The target was a CENP-V/GFA domain-containing protein from Pseudomonadota, possibly a single domain of it.

Target sequence: MITGKCYCGAISYELQSAPVKSGICTCQDCQRLTGGTAWPFMAVLKEALLIHGTVKEFTRSAASGKHIHVGFCDTCGSTVFGRPERWPHLTIVGASSLDDKSLFYPEVQVWSSEAPEWMPFLSAVPQFDKDAS

Starting minibinder sequence: QDDDDDRGVEALMGDTRVAERVERLLRERGLPFSDRDILFVIIASRMQENGKSADEVLDELERMSADELRAAINDVFSFN

Here is the predicted structure of the unmutated complex.
């Protein structure tokens, strides 16, 4: 079973099915929101994510013009998920919150053009300058 | 059409006829089986956006070349 939690543990979750896809996003928005140079993500079916605790959300605009609803812990500040309106059947869960990070298998890097020059890219996975298109 | 418009991804994955068409499409286009769930997400999303049945969306996907289908699959990672 795949489980995770925010830094303080007030939010925890479990995935009832394996991620549809996993990857690394290095876009500027992910860097600012998470405080890291990359956000490892798991795209999961919306109904596969069971959350315990209270998640606070804010809404941001995406480059597509649609919105993304970002879930975070208002006690410790950890970002937990993004819910893009473009893909309403998916929730995008941050893999940094996994209890067992060895269960994360990134398959793609998106927005590699926005990664800092000093950050190495993942070898052996597809790289996209922007969204995978 | 009406009932198909309300189906989510898990309902589509459990529909043997739809699943067989999806898996055949992957094989015929030389796409990895790991893209199977992504195709169900695309089908559910197009059904919801366009008011189409699963069969109508599958007809559209089956008219795509392998390159066009790969592009549609990769577009699912376009969250921004």
């Amino acid at each position: 079973m795949i489980t995770g939690k925010c830094y303080c543990g007030a939010i925890s979750y479990e995935l009832q099915s394996a991620p549809v896809k996993s990857g690394i996003c290095t876009c500027q928005d992910c860097q600012r929101l998470t405080g890291g140079t990359a956000w490892p993500f798991m795209a999961v079916l919306k109904e596969a994510l069971l959350i315990h605790g209270t998640v606070k959300e804010f809404t941001r605009s995406a480059a597509s013009g649609k919105h993304i609803h970002v879930g975070f812990c208002d006690t410790c500040g950890s970002t937990v998920f993004g819910r893009p309106e473009r893909w309403p059947h998916l929730t995008i869960v941050g893999a940094s919150s996994l209890d067992d990070k060895s269960l994360f298998y990134p398959e793609v890097q998106v927005w590699s053009s926005e990664a800092p020059e000093w950050m190495p890219f993942l070898s052996a996975v597809p790289q996209f300058d922007k969204d995978a298109s | 059409q009406d009932d198909d418009d309300d189906r989510g991804v898990e309902a589509l994955m459990g529909d043997t006829r739809v699943a067989e068409r999806v898996e055949r499409l992957l094989r015929e286009r030389g796409l990895p089986f790991s893209d199977r769930d992504i195709l169900f997400v695309i089908i559910a999303s197009r059904m919801q956006e366009n008011g189409k049945s699963a069969d109508e969306v599958l007809d559209e996907l089956e008219r795509m070349s392998a390159d066009e289908l790969r592009a549609a699959i990769n577009d699912v990672f376009s969250f921004n």

All structures and binding outcomes described here were predicted by computation, not measured.

Applied to the starting binder, the first reference, D75→W and F77→Q in helix 5 were predicted to disfavor binding. D75 had formed a salt bridge with target R86, and F77 had rested against target K21. The tryptophan spread over target R86, W87 and the C-terminal tail, and the glutamine hydrogen-bonded to R86. The pose shifted, and binder V76 and S78 lost backbone hydrogen bonds to target W87 and R86. The new contacts apparently did not repay the polar ones lost.

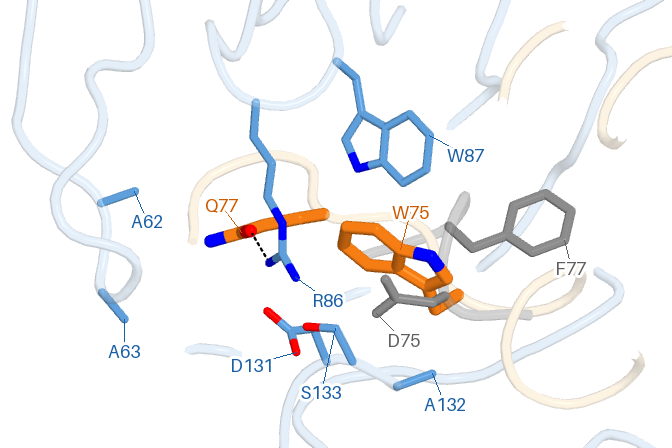
D75→W and F77→Q near target R86, W87 and A132, with the old binder overlaid on the new pose (old side chains gray, new ones orange, target residues blue). The close-ups each come from a single predicted structure, whose polar contacts are dashed; some don't hold up in repeat predictions, and the text doesn't count them.

The binder with F79→R, in the C-terminal loop, was expected to bind less avidly than the reference. The phenylalanine had sat among target F41, P84 and I92. The arginine left that hydrophobic pocket to form salt bridges with target D29 and E114, while binder V76, S78 and N80 lost hydrogen bonds. Filling the pocket seemed to be worth more than pairing charges outside it.

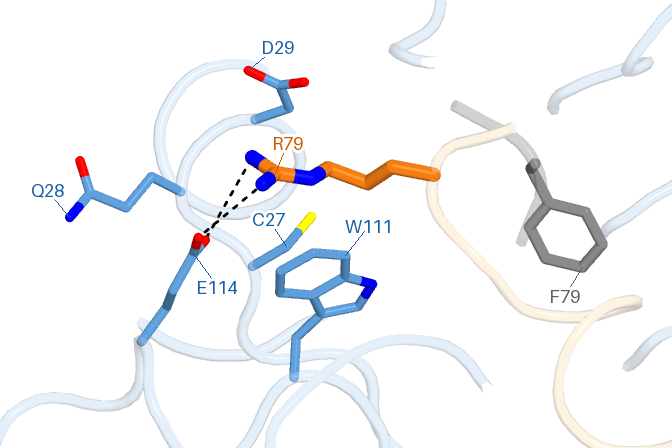
F79→R near target C27, D29, W111 and E114, with the old binder overlaid on the new pose.

The Q48→P variant, altered in helix 3, was predicted to be neither stronger nor weaker than the reference, and was not kept. Q48 had hydrogen-bonded to target H89, whereas the proline made no lasting contact. That bond therefore appeared dispensable, even when the replacement was a residue that usually strains helices.

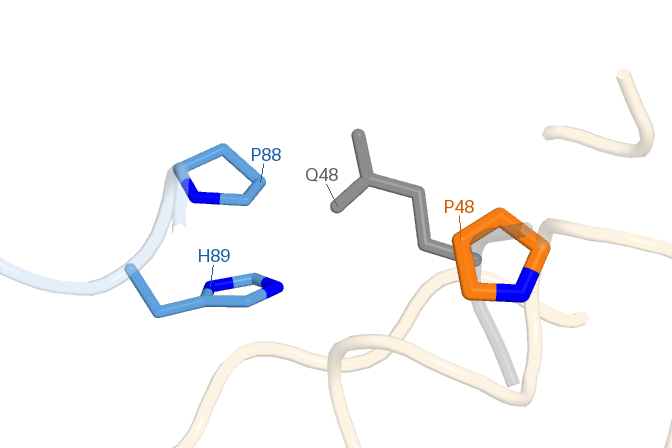
Q48→P beside target P88 and H89.

S45→L in helix 3, together with F77→R, strongly disfavored predicted binding. Binder S45 had touched target W87, and F77 had touched target K21. The variant could not be placed reliably on the target, so there were no new contacts to interpret. Leucine may have crowded W87, or arginine may have been repelled by K21, but neither idea was tested alone.

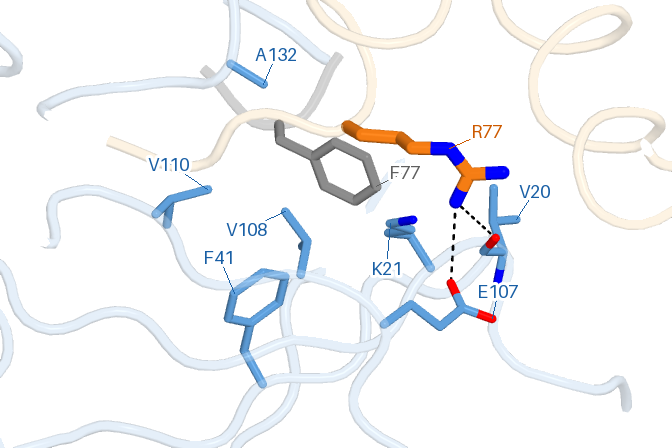
F77→R with target K21, F41, E107 and V108.

Applied to the reference, V9→P in helix 1 was computed to favor binding. The proline lay against target L45 and H89, as the valine had, and binder E10 gained contact with L45. Proline is well tolerated at the start of a helix and may have stiffened this one, though the contacts alone explained little. This variant became the reference.

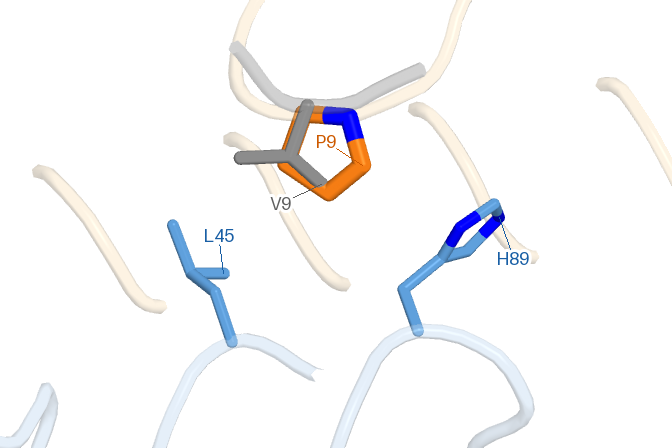
V9→P beside target L45 and H89.

With V41→L in helix 3 and V76→I in helix 5, the binder was expected to hold the target less avidly than the reference. The leucine reached beyond the valine's partner, target L90, to L45, W87 and H89. The isoleucine met L90 but lost the contact and backbone hydrogen bond that V76 had made with W87, which binder D75 took up instead. The extra bulk may have disturbed a close fit, although the two substitutions could not be separated.

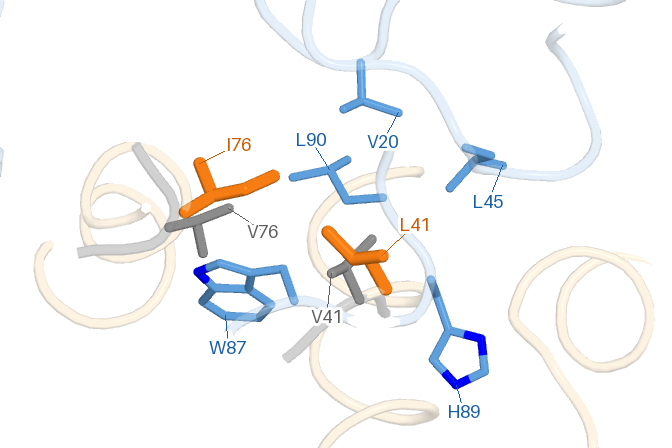
V41→L and V76→I among target L45, W87, H89 and L90.

The variant carrying S45→W and D75→I was predicted to be a weaker binder than the reference. The tryptophan kept the serine's contact with target W87 and added a hydrogen bond to the backbone of target R86. The isoleucine also touched W87, but could not replace the aspartate's salt bridge with R86. As with D75→W, losing that bridge was a plausible cost, though a second substitution again clouded the reading.

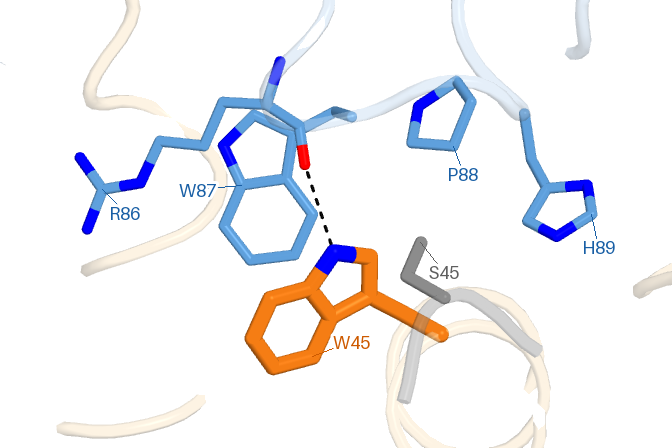
S45→W beside target R86, W87, P88 and H89.

S45→N, paired with S78→N in the C-terminal loop, favored binding in the model. Position 45 stayed against target W87. S78 had only grazed target R86 and W87 in the reference, whereas N78 made backbone hydrogen bonds with both, and binder N80 gained one with target S64. A better-seated loop was a likely explanation, but the gain belonged to the pair. Both asparagines were carried into the new reference.

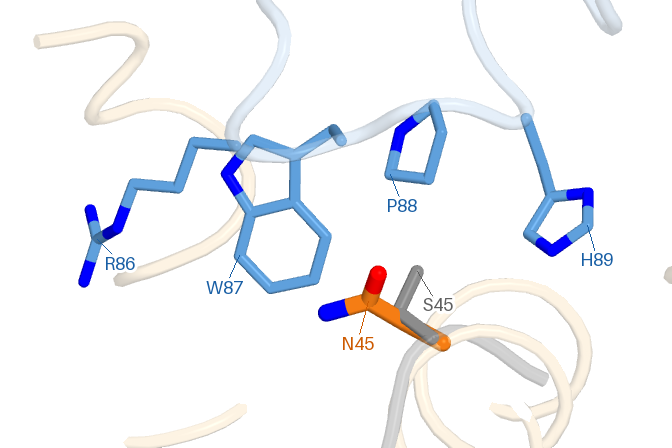
S45→N beside target R86, W87, P88 and H89.

Applied to this reference, R29→H in helix 2 and F79→P were predicted to disfavor binding. Position 29 had no persistent contact with the target before or after. The proline touched target I68 and P84 but lost the phenylalanine's contacts with F41 and I92. An underfilled pocket was the likelier cause, in keeping with the F79→R result.

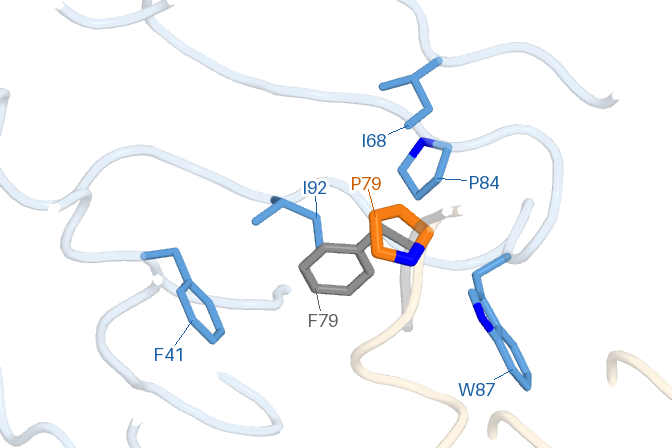
F79→P among target F41, I68, P84 and I92.

The binder with D35→E, in helix 3, was expected to bind about as avidly as the reference, which stayed in place. Both acids formed a salt bridge with target K21, and binder V41 picked up a contact with target W87. The flexible lysine could presumably accommodate either side-chain length.

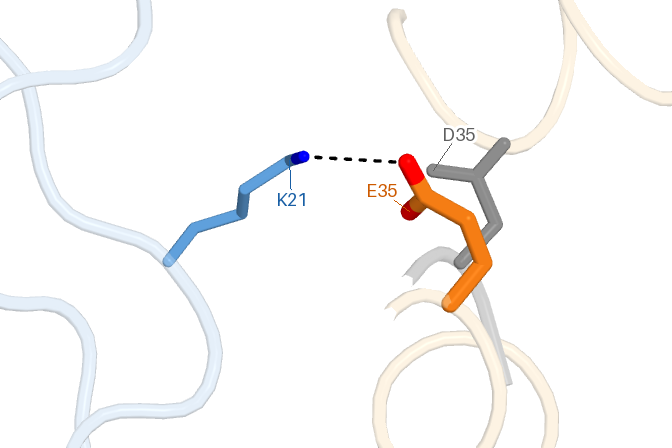
D35→E beside target K21.

The N80→Q variant, changed at the binder's C-terminus, came out weaker than the reference in the prediction. N80 had touched target A62 and made backbone hydrogen bonds with S64. The glutamine instead bonded to target A63 and E114 and lay against C27, D29 and W111. Meanwhile binder N78 lost its bond to target R86, F79 lost contact with target P84, and Q48 lost its bond to target H89. In this background, the longer side chain seemed to pull the loop out of position.

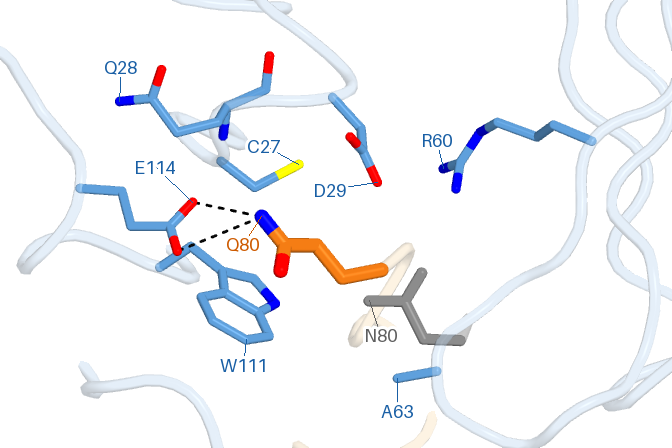
N80→Q near target C27, D29, A63, W111 and E114.

D6→N and G8→S, in the binder's N-terminal loop, had a neutral influence on predicted binding and were not retained. Position 6 stayed clear of the target, and position 8 only brushed target H89 with either residue. This stretch was probably too peripheral for such mild changes to matter.

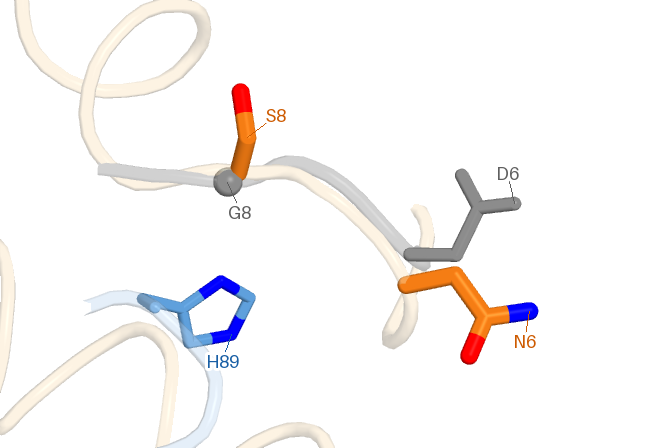
D6→N and G8→S with target H89.

Applied to the reference, I38→A in helix 3 and F77→Y were computed to favor binding. The alanine largely gave up the isoleucine's contacts with target V20 and K21. The tyrosine stayed against K21, exchanged target F41 for E107 and V108, and hydrogen-bonded to E107, which phenylalanine could not do. Binder V41 gained contact with target V20 and W87, and binder I42 with W87, although V76 lost its backbone bond to W87. The hydroxyl may have added an anchor while the alanine let helix 3 settle closer, but neither was tested alone. The pair was carried into the new reference.

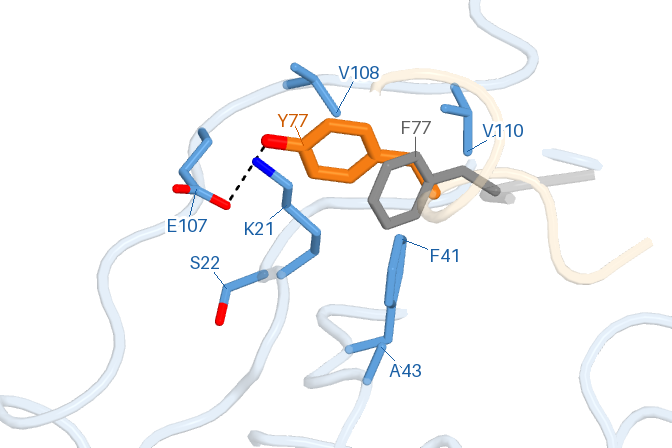
F77→Y among target K21, F41, E107 and V108.

With A44→G in helix 3, the binder was expected to bind about as avidly as the reference, and the alanine was kept. Its methyl group had rested on target H89, which the glycine scarcely reached. Like Q48→P, this suggested that helix 3 did not depend on any single contact with H89.

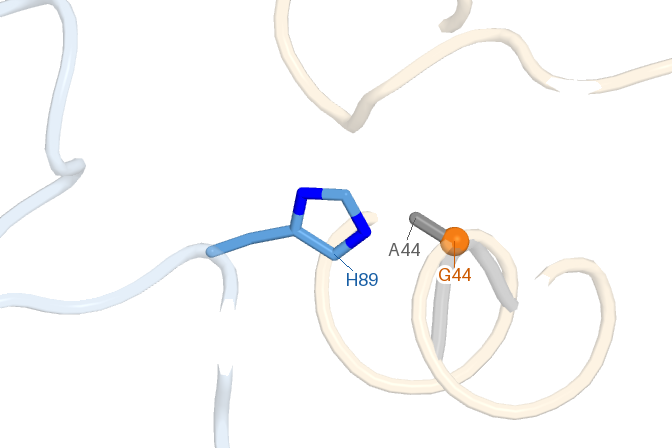
A44→G beside target H89.

The variant combining G8→S and N45→T was predicted to be neither stronger nor weaker, leaving the reference unchanged. Position 8 again only skimmed target H89, and the threonine lay against target W87 as the asparagine had. Position 45 thus seemed to accept more than one small polar side chain.

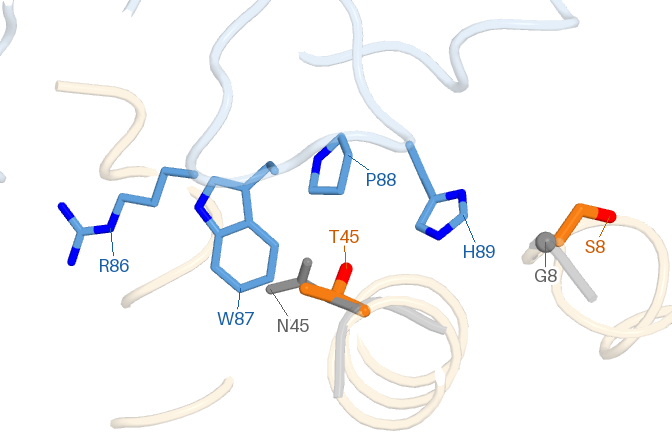
G8→S and N45→T near target R86, W87 and H89.

V41→D and E49→D, both in helix 3, sharply disfavored predicted binding. Binder V41 had been tucked among target V20, W87 and L90, and E49 had formed a salt bridge with target K66. The variant had no dependable bound arrangement. Burying a carboxylate in that hydrophobic patch was the more obvious liability, but the shorter acid at position 49 might also have fallen short of K66.

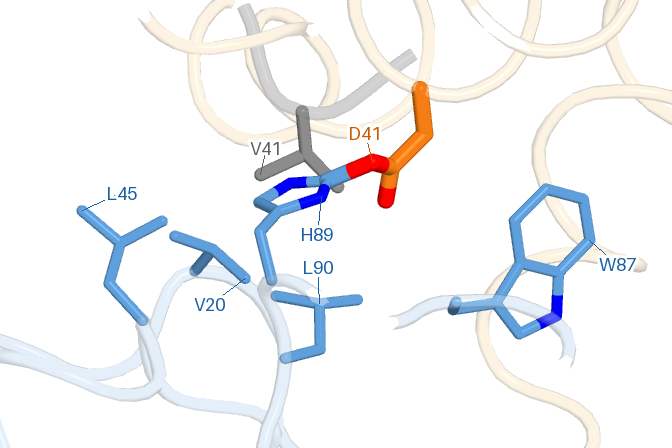
V41→D with target V20, L45, W87 and L90.

Applied to the reference, R7→S in the N-terminal loop and D35→E were modelled as binding-neutral and were not adopted. Neither residue at position 7 engaged the target consistently. The glutamate preserved the salt bridge with target K21, as it had earlier.

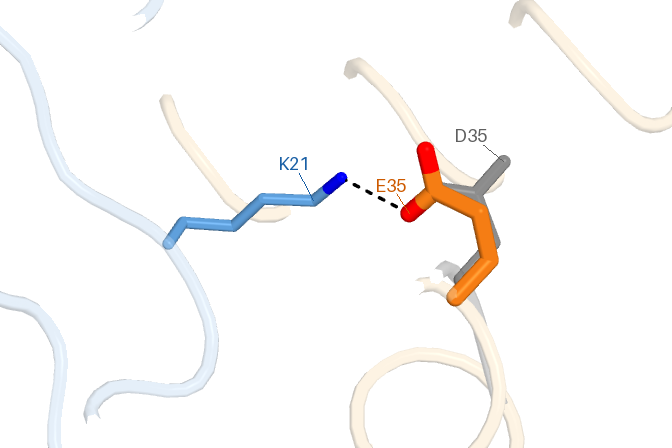
D35→E next to target K21.

The binder with N80→Q, now built on the reference containing A38 and Y77, was expected to bind about as avidly as that reference. The glutamine reproduced the asparagine's hydrogen bond to target R60 and its backbone bonds with A63 and S64. The earlier penalty thus appeared to depend on the background, perhaps because the loop was now held more firmly. N80 was retained.

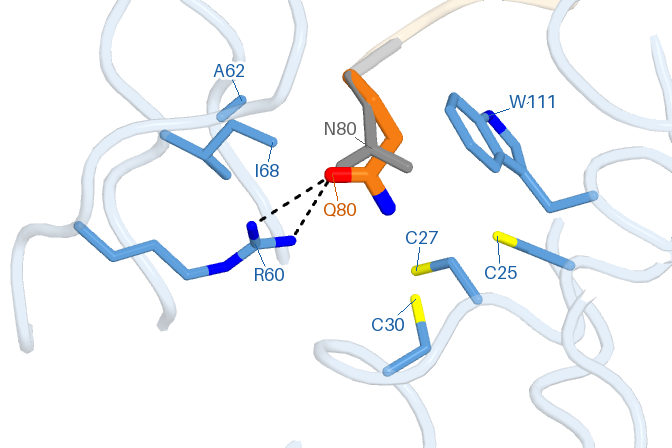
N80→Q near target C27, R60, A62 and W111.

The variant with D37→F in helix 3 and N78→Q was predicted to be a far weaker binder than the reference. Position 37 touched target V20 before and after. The glutamine kept the backbone bonds with target R86 and W87 and added a hydrogen bond to W111. Elsewhere, binder D75 and N80 lost backbone bonds to target W87 and S64, and binder M13 lost contact with target L45, despite new contacts from Y77 and N80. These changes did not fully explain so large a drop or show which substitution caused it.

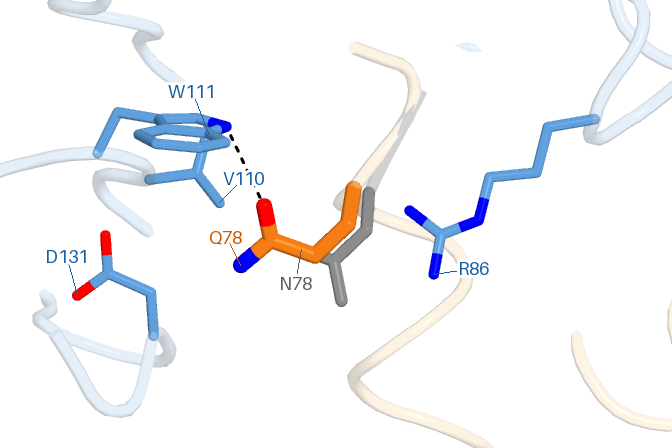
N78→Q near target R86, V110, W111 and D131.

The best design overall carried V9→P, I38→A, S45→N, F77→Y and S78→N. It was predicted to bind far better than the starting binder, with a confidently modelled interface.

Final sequence: QDDDDDRGPEALMGDTRVAERVERLLRERGLPFSDRDALFVIIANRMQENGKSADEVLDELERMSADELRAAINDVYNFN

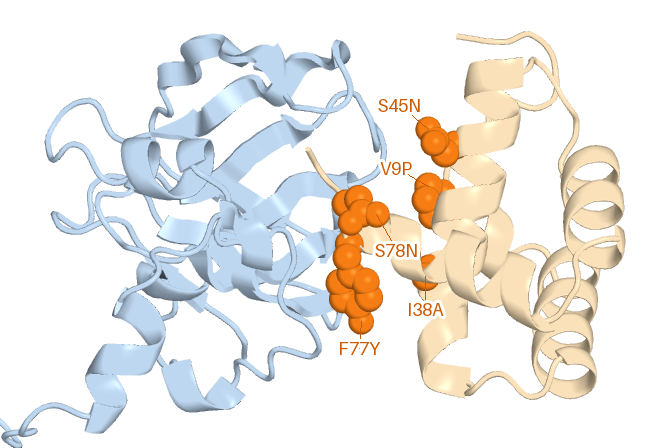
The final complex, with the target pale blue, the binder pale orange and the side chains that differ from the start as orange spheres.

Taken together, the predictions favored a binder anchored by the end of helix 5 and the C-terminal loop. Position 79 called for a large hydrophobic ring, with phenylalanine filling the pocket lined by target C25, C30, W39, F41, I68, P84 and I92. Around it, the best design placed an acid at 75 against target R86, tyrosine at 77 bonded to target E107, and asparagines at 78 and 80 bonded to the target loops around W87 and S64. On helix 3, the predictions favored a compact hydrophobic residue at 41 against target V20, W87 and L90, and a small polar one at 45. Either acid served at 35 opposite target K21, while E49 paired with target K66. Proline at 9 suited target L45 and H89, whereas positions 6 to 8, 44 and 48 tolerated the changes tried.

The predictions argued against arginine at 79 and, depending on the background, glutamine at 80. Other warnings came only from paired substitutions and were less certain: proline at 79, loss of the acid at 75, glutamine or arginine at 77, aspartate at 41 or 49, and larger side chains at 37, 41, 76 or 78, as well as leucine or tryptophan at 45. Added contacts generally did not help predicted binding when they came at the expense of the F79 pocket or the hydrogen bonds around it.